Scientist: The target is a DUF1823 family protein from Synechococcus: MKDELLWQILDGGLEDHLVCELIWERLGYLQAADLVWQAGPATPPEWSKAYPIAPDFIAERAPTVMLTRSIPTAYKQLLKEELGFKGYQINQLVPRLTRRATAVSWLLAWRKTKDGPVGSINK

The starting nanobody, numbered sequentially, is: QVQLQESGGGLVQPGGSLRLSCTASESSYDLLSMGWYRQISGKERELVARIYIERGTADYSDSVKGRFTITRDNTKNTVYLQMNSLKRGDTAVYYCNARVISGAGLQQIWGQGTQVTVSS

Predicted starting complex, target first:
């Protein structure tokens, strides 16, 4: 996933549904026959139990809170470290934008985990 | 712009196997998923199988589960549909589909279609 797309999400671009699809796909949710996104076999058990139907990470606070808690502590600064994001201005502190920042932070953590330390994911 | 190159297909006996392939051209878009839809004569186009590029998870229609397998070559933007235990009801035109995303949003790209005929 390219940094340019991540910045467009941070700036309020890309439709909310598409931002969610990026996360749903990575969480292993499936959209059989172009219908509702549902938890799949690869969806972590805590997500499939809480959200058997894929949640709206932009419109709903509770799924965003769970998303934030799922980010490993080592990866909580990636907005600053990888994108140079310095935070929103006070007039931008609205739920739609702040939840998009959470979404981008999670997507960066996902990208880092795929390239991250071998020992933390070994089986 | 993304272009799809399809190959495979043809005539096969019931119980036989075929393998379809589809390659997406390199582009400035991010590729989200690739897969196949099919159109059985007189019916609407329906999903057969889809692979989500980032995670590699696959989704199948109920009619093909256990018989068809979608896989991906990570190095070439190529996906394969292995179709085993083919039935006469699988006769259709199979269309490769790719979902791509950019700052402009989501776009679906379609292949030209590949005939698969299951007949004795």
């Amino acid at each position: 996933m390219k940094d340019e797309l991540l910045w467009q999400i941070l700036d309020g671009g890309l439709e909310d549904h598409l931002v969610c699809e990026l996360i749903w796909e990575r969480l292993g949710y499936l959209q059989a026959a172009d219908l509702v996104w549902q938890a799949g076999p690869a969806t972590p058990p805590e997500w499939s139990k809480a959200y058997p139907i894929a949640p709206d990470f932009i419109a709903e606070r509770a799924p965003t809170v769970m998303l934030t808690r799922s980010i490993p502590t080592a990866y909580k600064q990636l907005l600053k470290e990888e994108l140079g994001f310095k935070g929103y201005q006070i007039n931008q502190l609205v739920p739609r934008l702040t939840r998009r920042a959470t979404a981008v932070s999670w997507l960066l953590a996902w990208r880092k985990t795929k390239d991250g330390p071998v020992g933390s994911i070994n089986k | 712009q993304v272009q799809l190159q399809e190959s495979g297909g043809g005539l096969v006996q019931p119980g036989g196997s075929l393998r379809l392939s589809c390659t997406a051209s390199e582009s400035s878009y991010d590729l989200l998923s690739m897969g196949w839809y099919r159109q059985i004569s007189g019916k609407e186009r329906e999903l057969v199988a889809r692979i989500y590029i980032e995670r590699g998870t696959a989704d199948y229609s109920d009619s093909v589960k256990g018989r068809f397998t979608i896989t991906r070559d990570n190095t070439k933007n190529t996906v394969y549909l292995q179709m085993n235990s083919l039935k006469r009801g699988d006769t259709a035109v199979y269309y490769c589909n790719a979902r791509v995303i950019s700052g402009a949003g989501l776009q679906q790209i379609w292949g030209q279609g590949t005939q698969v005929t299951v007949s004795s």

Colleague: The structures and binding effects, however plausible, are predictions rather than measurements.

Scientist: How does L32->F + Y52->S + R55->I + A58->F in the binder alter the interaction?

Colleague: It is predicted to be greatly diminished. Binder Y52 rests against target E25, L30 and W37, and R55 hydrogen-bonds to the target backbone at R26 and A42. Losing these may matter, but the mutant cannot be placed reliably, and no single mutation can be blamed.

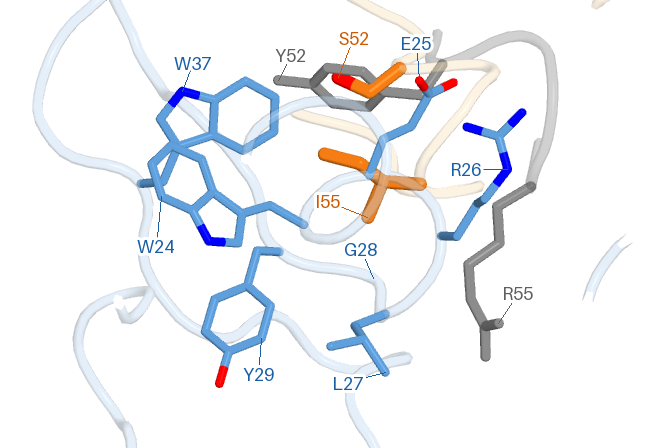
R55->I and Y52->S overlaid on the parent's pose near target E25, R26 and W37, with old side chains gray, new ones orange and target residues blue. Dashes in these pictures mark polar contacts in a single prediction; the text goes by what most predictions agree on, which may be fewer bonds.

Scientist: True or false: R55->K binds less tightly than the parent.

Colleague: True, far less tightly in the prediction, with no dependable pose. Lysine keeps the charge, so arginine's flat, branched tip probably matters, donating hydrogen bonds to the target backbone while the side chain lies against target R26 and W110.

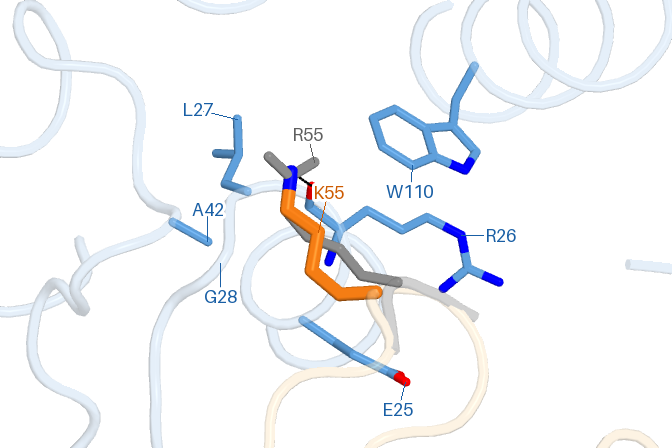
R55->K near target R26, A42 and W110.

Scientist: What does A58->T do to the interaction?

Colleague: It tightens the modelled interaction, and this mutant becomes the parent. Either residue only grazes target L30, so the contacts don't explain the gain.

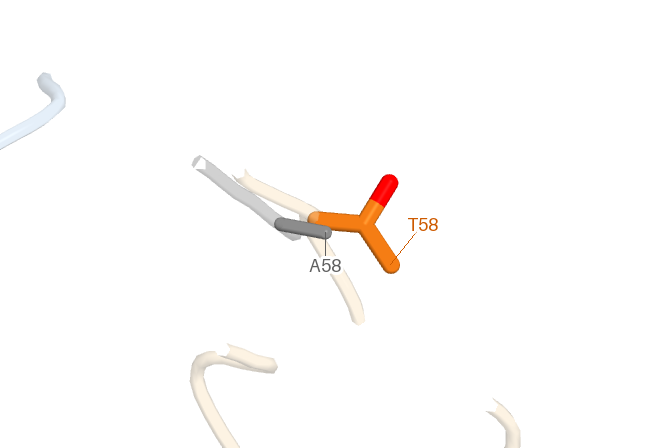
A58->T, with no target residue close enough to draw.

Scientist: How does Y29->F + L32->V alter binding?

Colleague: Predicted binding is sharply diminished. Binder position 29 still brushes target K2, but the shorter V32 loses leucine's light contact with target L22 and E25. Binder I101 also trades target L14 for L5. Either mutation could be responsible.

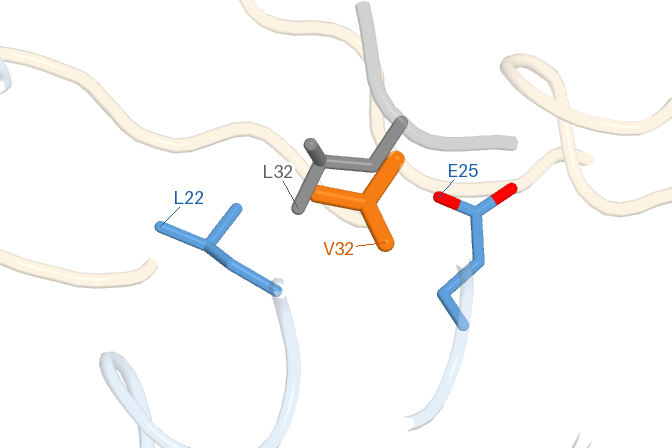
L32->V near target L22 and E25.

Scientist: True or false: D30->Y + T58->V binds less tightly than the parent.

Colleague: False; it is predicted to bind more tightly, and both mutations carry forward. Binder D30 contacts only target M1 and K2. In a shifted pose, tyrosine lies against target M1, L5, L22 and N122 and hydrogen-bonds to R26. Covering that largely hydrophobic patch plausibly helps, while V58 makes no lasting contact, though their effects aren't separated.

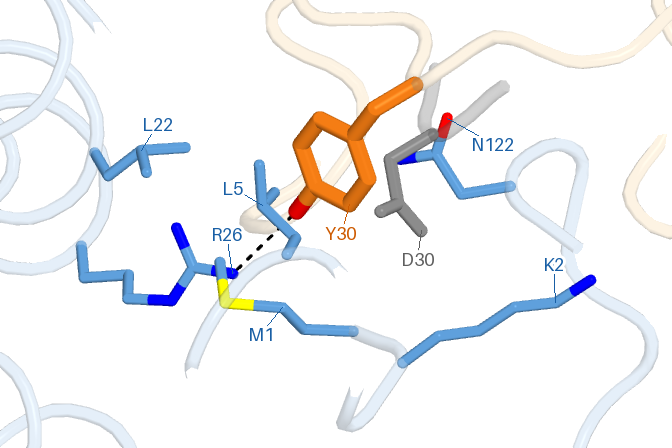
D30->Y near target M1, L5, L22 and R26.

Scientist: What does Y29->H + R55->D + G103->L + L106->F do?

Colleague: It greatly loosens the computed interaction, leaving the pose uncertain. In the parent, G103's backbone bonds to target Q8, and L106 sits against target L18. Larger residues may not fit there, and aspartate cannot donate binder R55's hydrogen bonds.

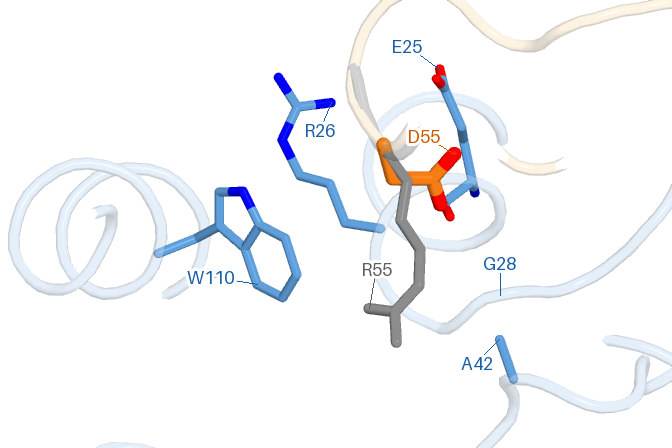
R55->D overlaid on the parent's pose near target E25, R26 and A42.

Scientist: How does L32->V + D59->E + I101->V + G105->R alter the interaction?

Colleague: It is expected to be much diminished, and no trustworthy pose emerges. Binder I101 nestles against target L14 and L22, while the other three positions only skim the target. Shortening two hydrophobic side chains may weaken the packing.

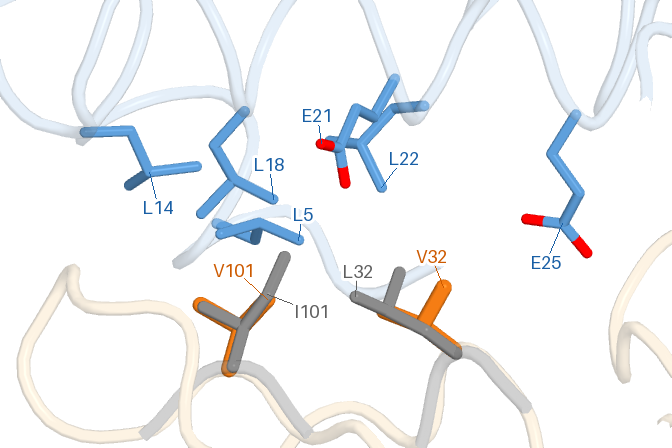
I101->V and L32->V near target L14, L22 and E25.

Scientist: True or false: Y30->S + L31->I + Y52->F + R55->L binds less tightly than the parent.

Colleague: True, predicted binding is far weaker. The new contacts are uncertain, but serine lacks the ring with which binder Y30 covers target L5 and L22, and leucine cannot reproduce binder R55's hydrogen bonds. Those likely losses obscure any effect of the two milder mutations.

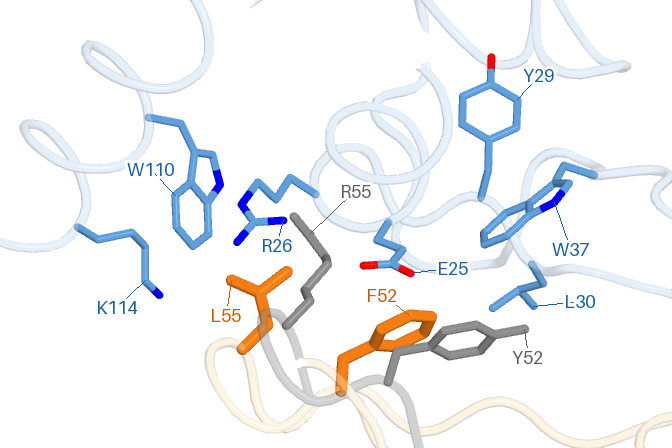
R55->L and Y52->F near target R26, L30 and W37.

Scientist: What does Y29->D + E54->A + V58->T + G105->R do?

Colleague: It tightens the predicted interaction, giving a new parent. Binder E54 forms salt bridges with target R26 and K114 and a hydrogen bond to W110, whereas alanine simply rests on R26. Binder D29 has no stable contact, T58 grazes target L30, and R105 brushes target E15 and L18. Elsewhere, binder I101 and A104 gain packing on target L5 and L14 respectively, while backbone bonds to target E25 and Q8 disappear. Perhaps that packing outweighs the lost polar contacts, but no single mutation earns the credit.

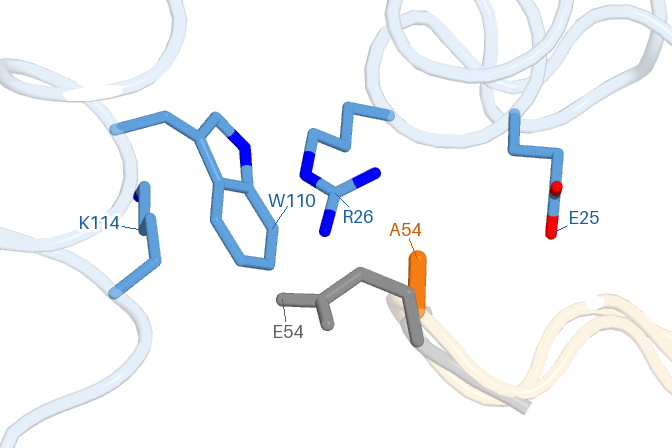
E54->A near target R26, W110 and K114.

Scientist: How does Y30->M + Y52->R alter binding?

Colleague: Modelled binding is greatly diminished, and the pose shifts. Methionine keeps target M1 and L5 but loses L22 and the bond to R26. Arginine keeps target E25 but loses L30, W37 and the bond to Q31. Both sites seem suited to a ring bearing a hydroxyl.

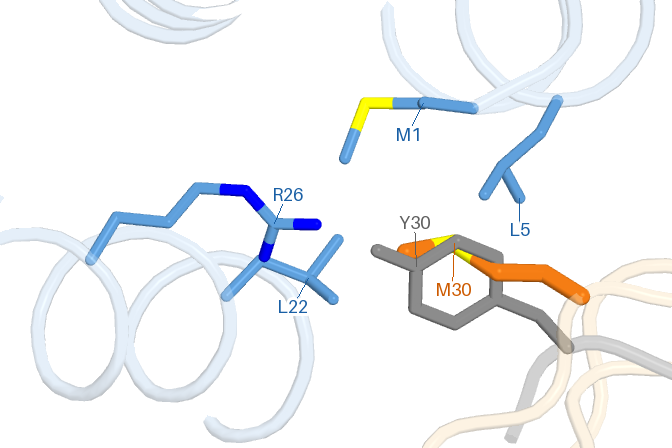
Y30->M near target M1, L5, L22 and R26.

Scientist: True or false: L32->S binds less tightly than the parent.

Colleague: False; predicted binding is roughly equal, and the parent stays. Serine replaces packing against target E25 with a hydrogen bond, and binder Y30 also bonds to that glutamate. This may offset losses elsewhere, including binder R50's bond to target Q31.

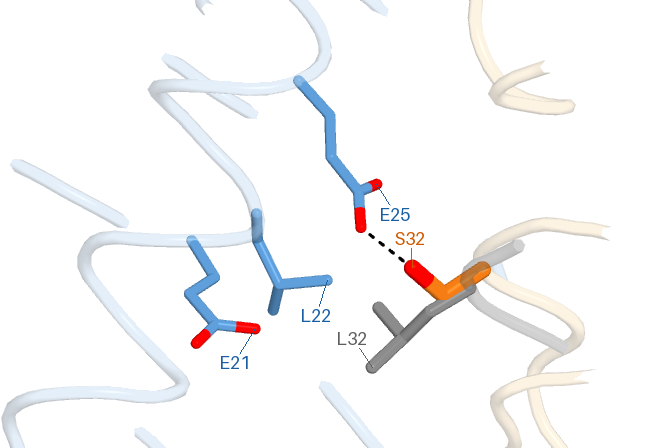
L32->S near target E21, L22 and E25.

Scientist: What does Y52->E + R99->N do?

Colleague: It loosens the computed interaction severely, with no reliable pose. Asparagine cannot form binder R99's salt bridge to target E21, and glutamate would replace a ring with negative charge near target E25. Both seem poorly matched to this acidic stretch of helix.

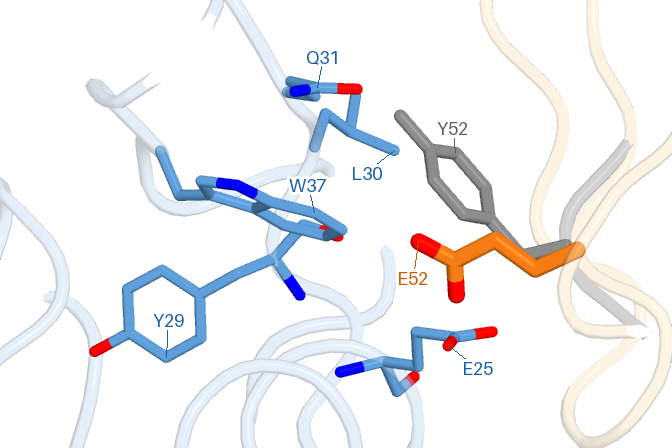
Y52->E overlaid on the parent's pose near target E25, L30, Q31 and W37.

Scientist: How does A54->M + A104->M alter the interaction?

Colleague: It is predicted to be diminished. Binder M54 reaches target E25 as well as R26, and M104 reaches target Q8 as well as L14. However, binder Y52 loses target E25 and binder I101 loses target L5, so the added bulk may disturb existing packing.

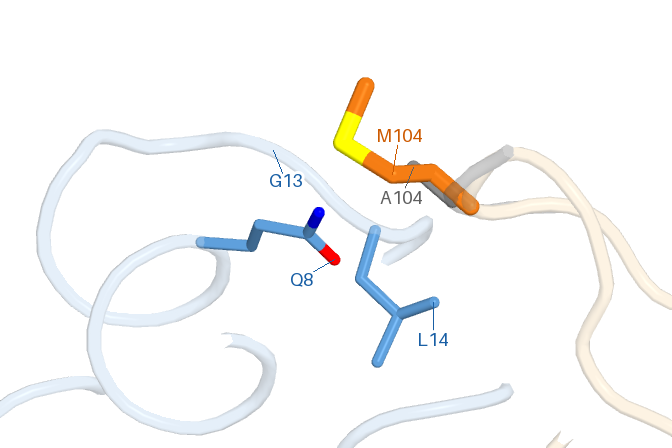
A104->M near target Q8, G13 and L14.

Scientist: True or false: L32->Y + A104->F binds less tightly than the parent.

Colleague: True, it is expected to bind far less tightly. Tyrosine adds hydrogen bonding to target E21 and packing on L22, and phenylalanine adds target Q8. Yet binder R50 and Y52 both lose their bonds to target Q31, and Y52 leaves target L30. The new contacts apparently come at the expense of the hold on that strand.

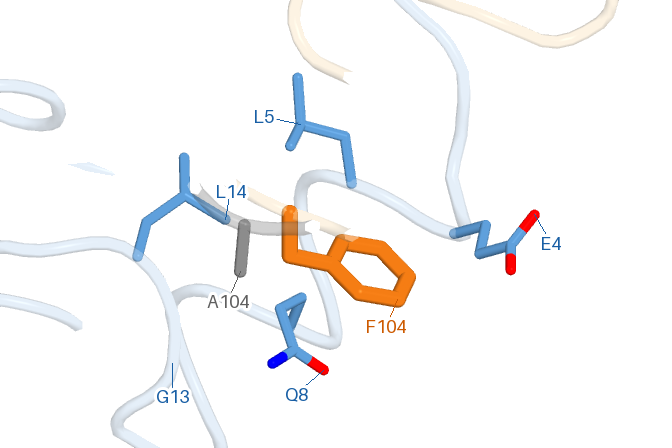
A104->F near target L5, Q8 and L14.

Scientist: What does D59->G + R99->G + I101->H + R105->S do?

Colleague: It greatly loosens the predicted interaction, and the pose is unresolved. The glycines remove side chains that lie against target L30 and pair with target E21, while histidine is more polar than the isoleucine facing target L5, L14 and L22. Binder R105 has little contact to lose. Several losses may combine.

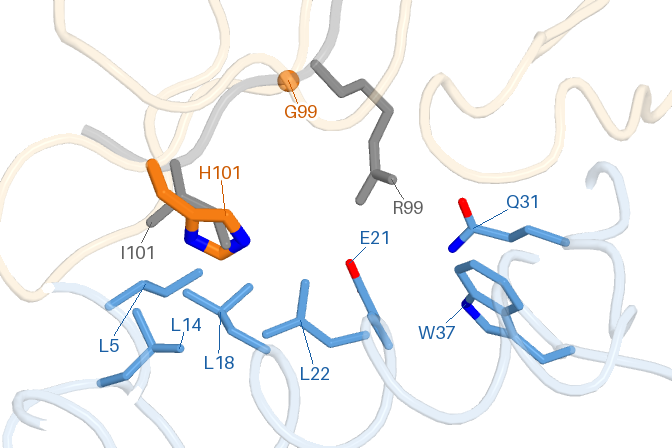
I101->H and R99->G near target L5, L14, E21 and L22.

Scientist: Which design is best overall?

Colleague: The one carrying Y29->D + D30->Y + E54->A + A58->T + G105->R, which has a confidently modelled interface and is predicted to bind far better than the start: QVQLQESGGGLVQPGGSLRLSCTASESSDYLLSMGWYRQISGKERELVARIYIARGTTDYSDSVKGRFTITRDNTKNTVYLQMNSLKRGDTAVYYCNARVISGARLQQIWGQGTQVTVSS

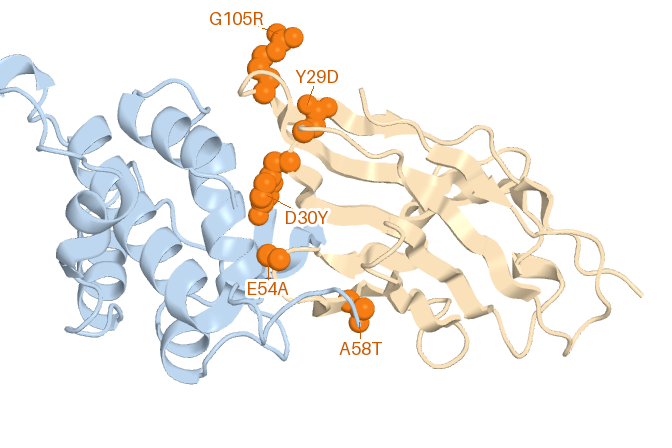
The final complex, with the target pale blue, the binder pale orange and side chains that differ from the start as orange spheres.

Scientist: What does this target want from a binder?

Colleague: The predictions favor hydrophobic cover for its leucines: binder Y30 over target L5 and L22, I101 over those and target L14, and L106 on target L18. They also favor binder Y52 against target L30 and W37, with both it and binder R50 bonding to target Q31's backbone, and binder R99 paired with target E21. Arginine at binder position 55 has the most direct support, since even lysine fares far worse; most other preferences rest on combined mutations.

Alanine suits binder positions 54 and 104, and position 32 accepts leucine or serine. The predictions argue against replacing the interface tyrosines or R55, and against bulk at 32, 54 or 104 that adds contacts while displacing existing ones.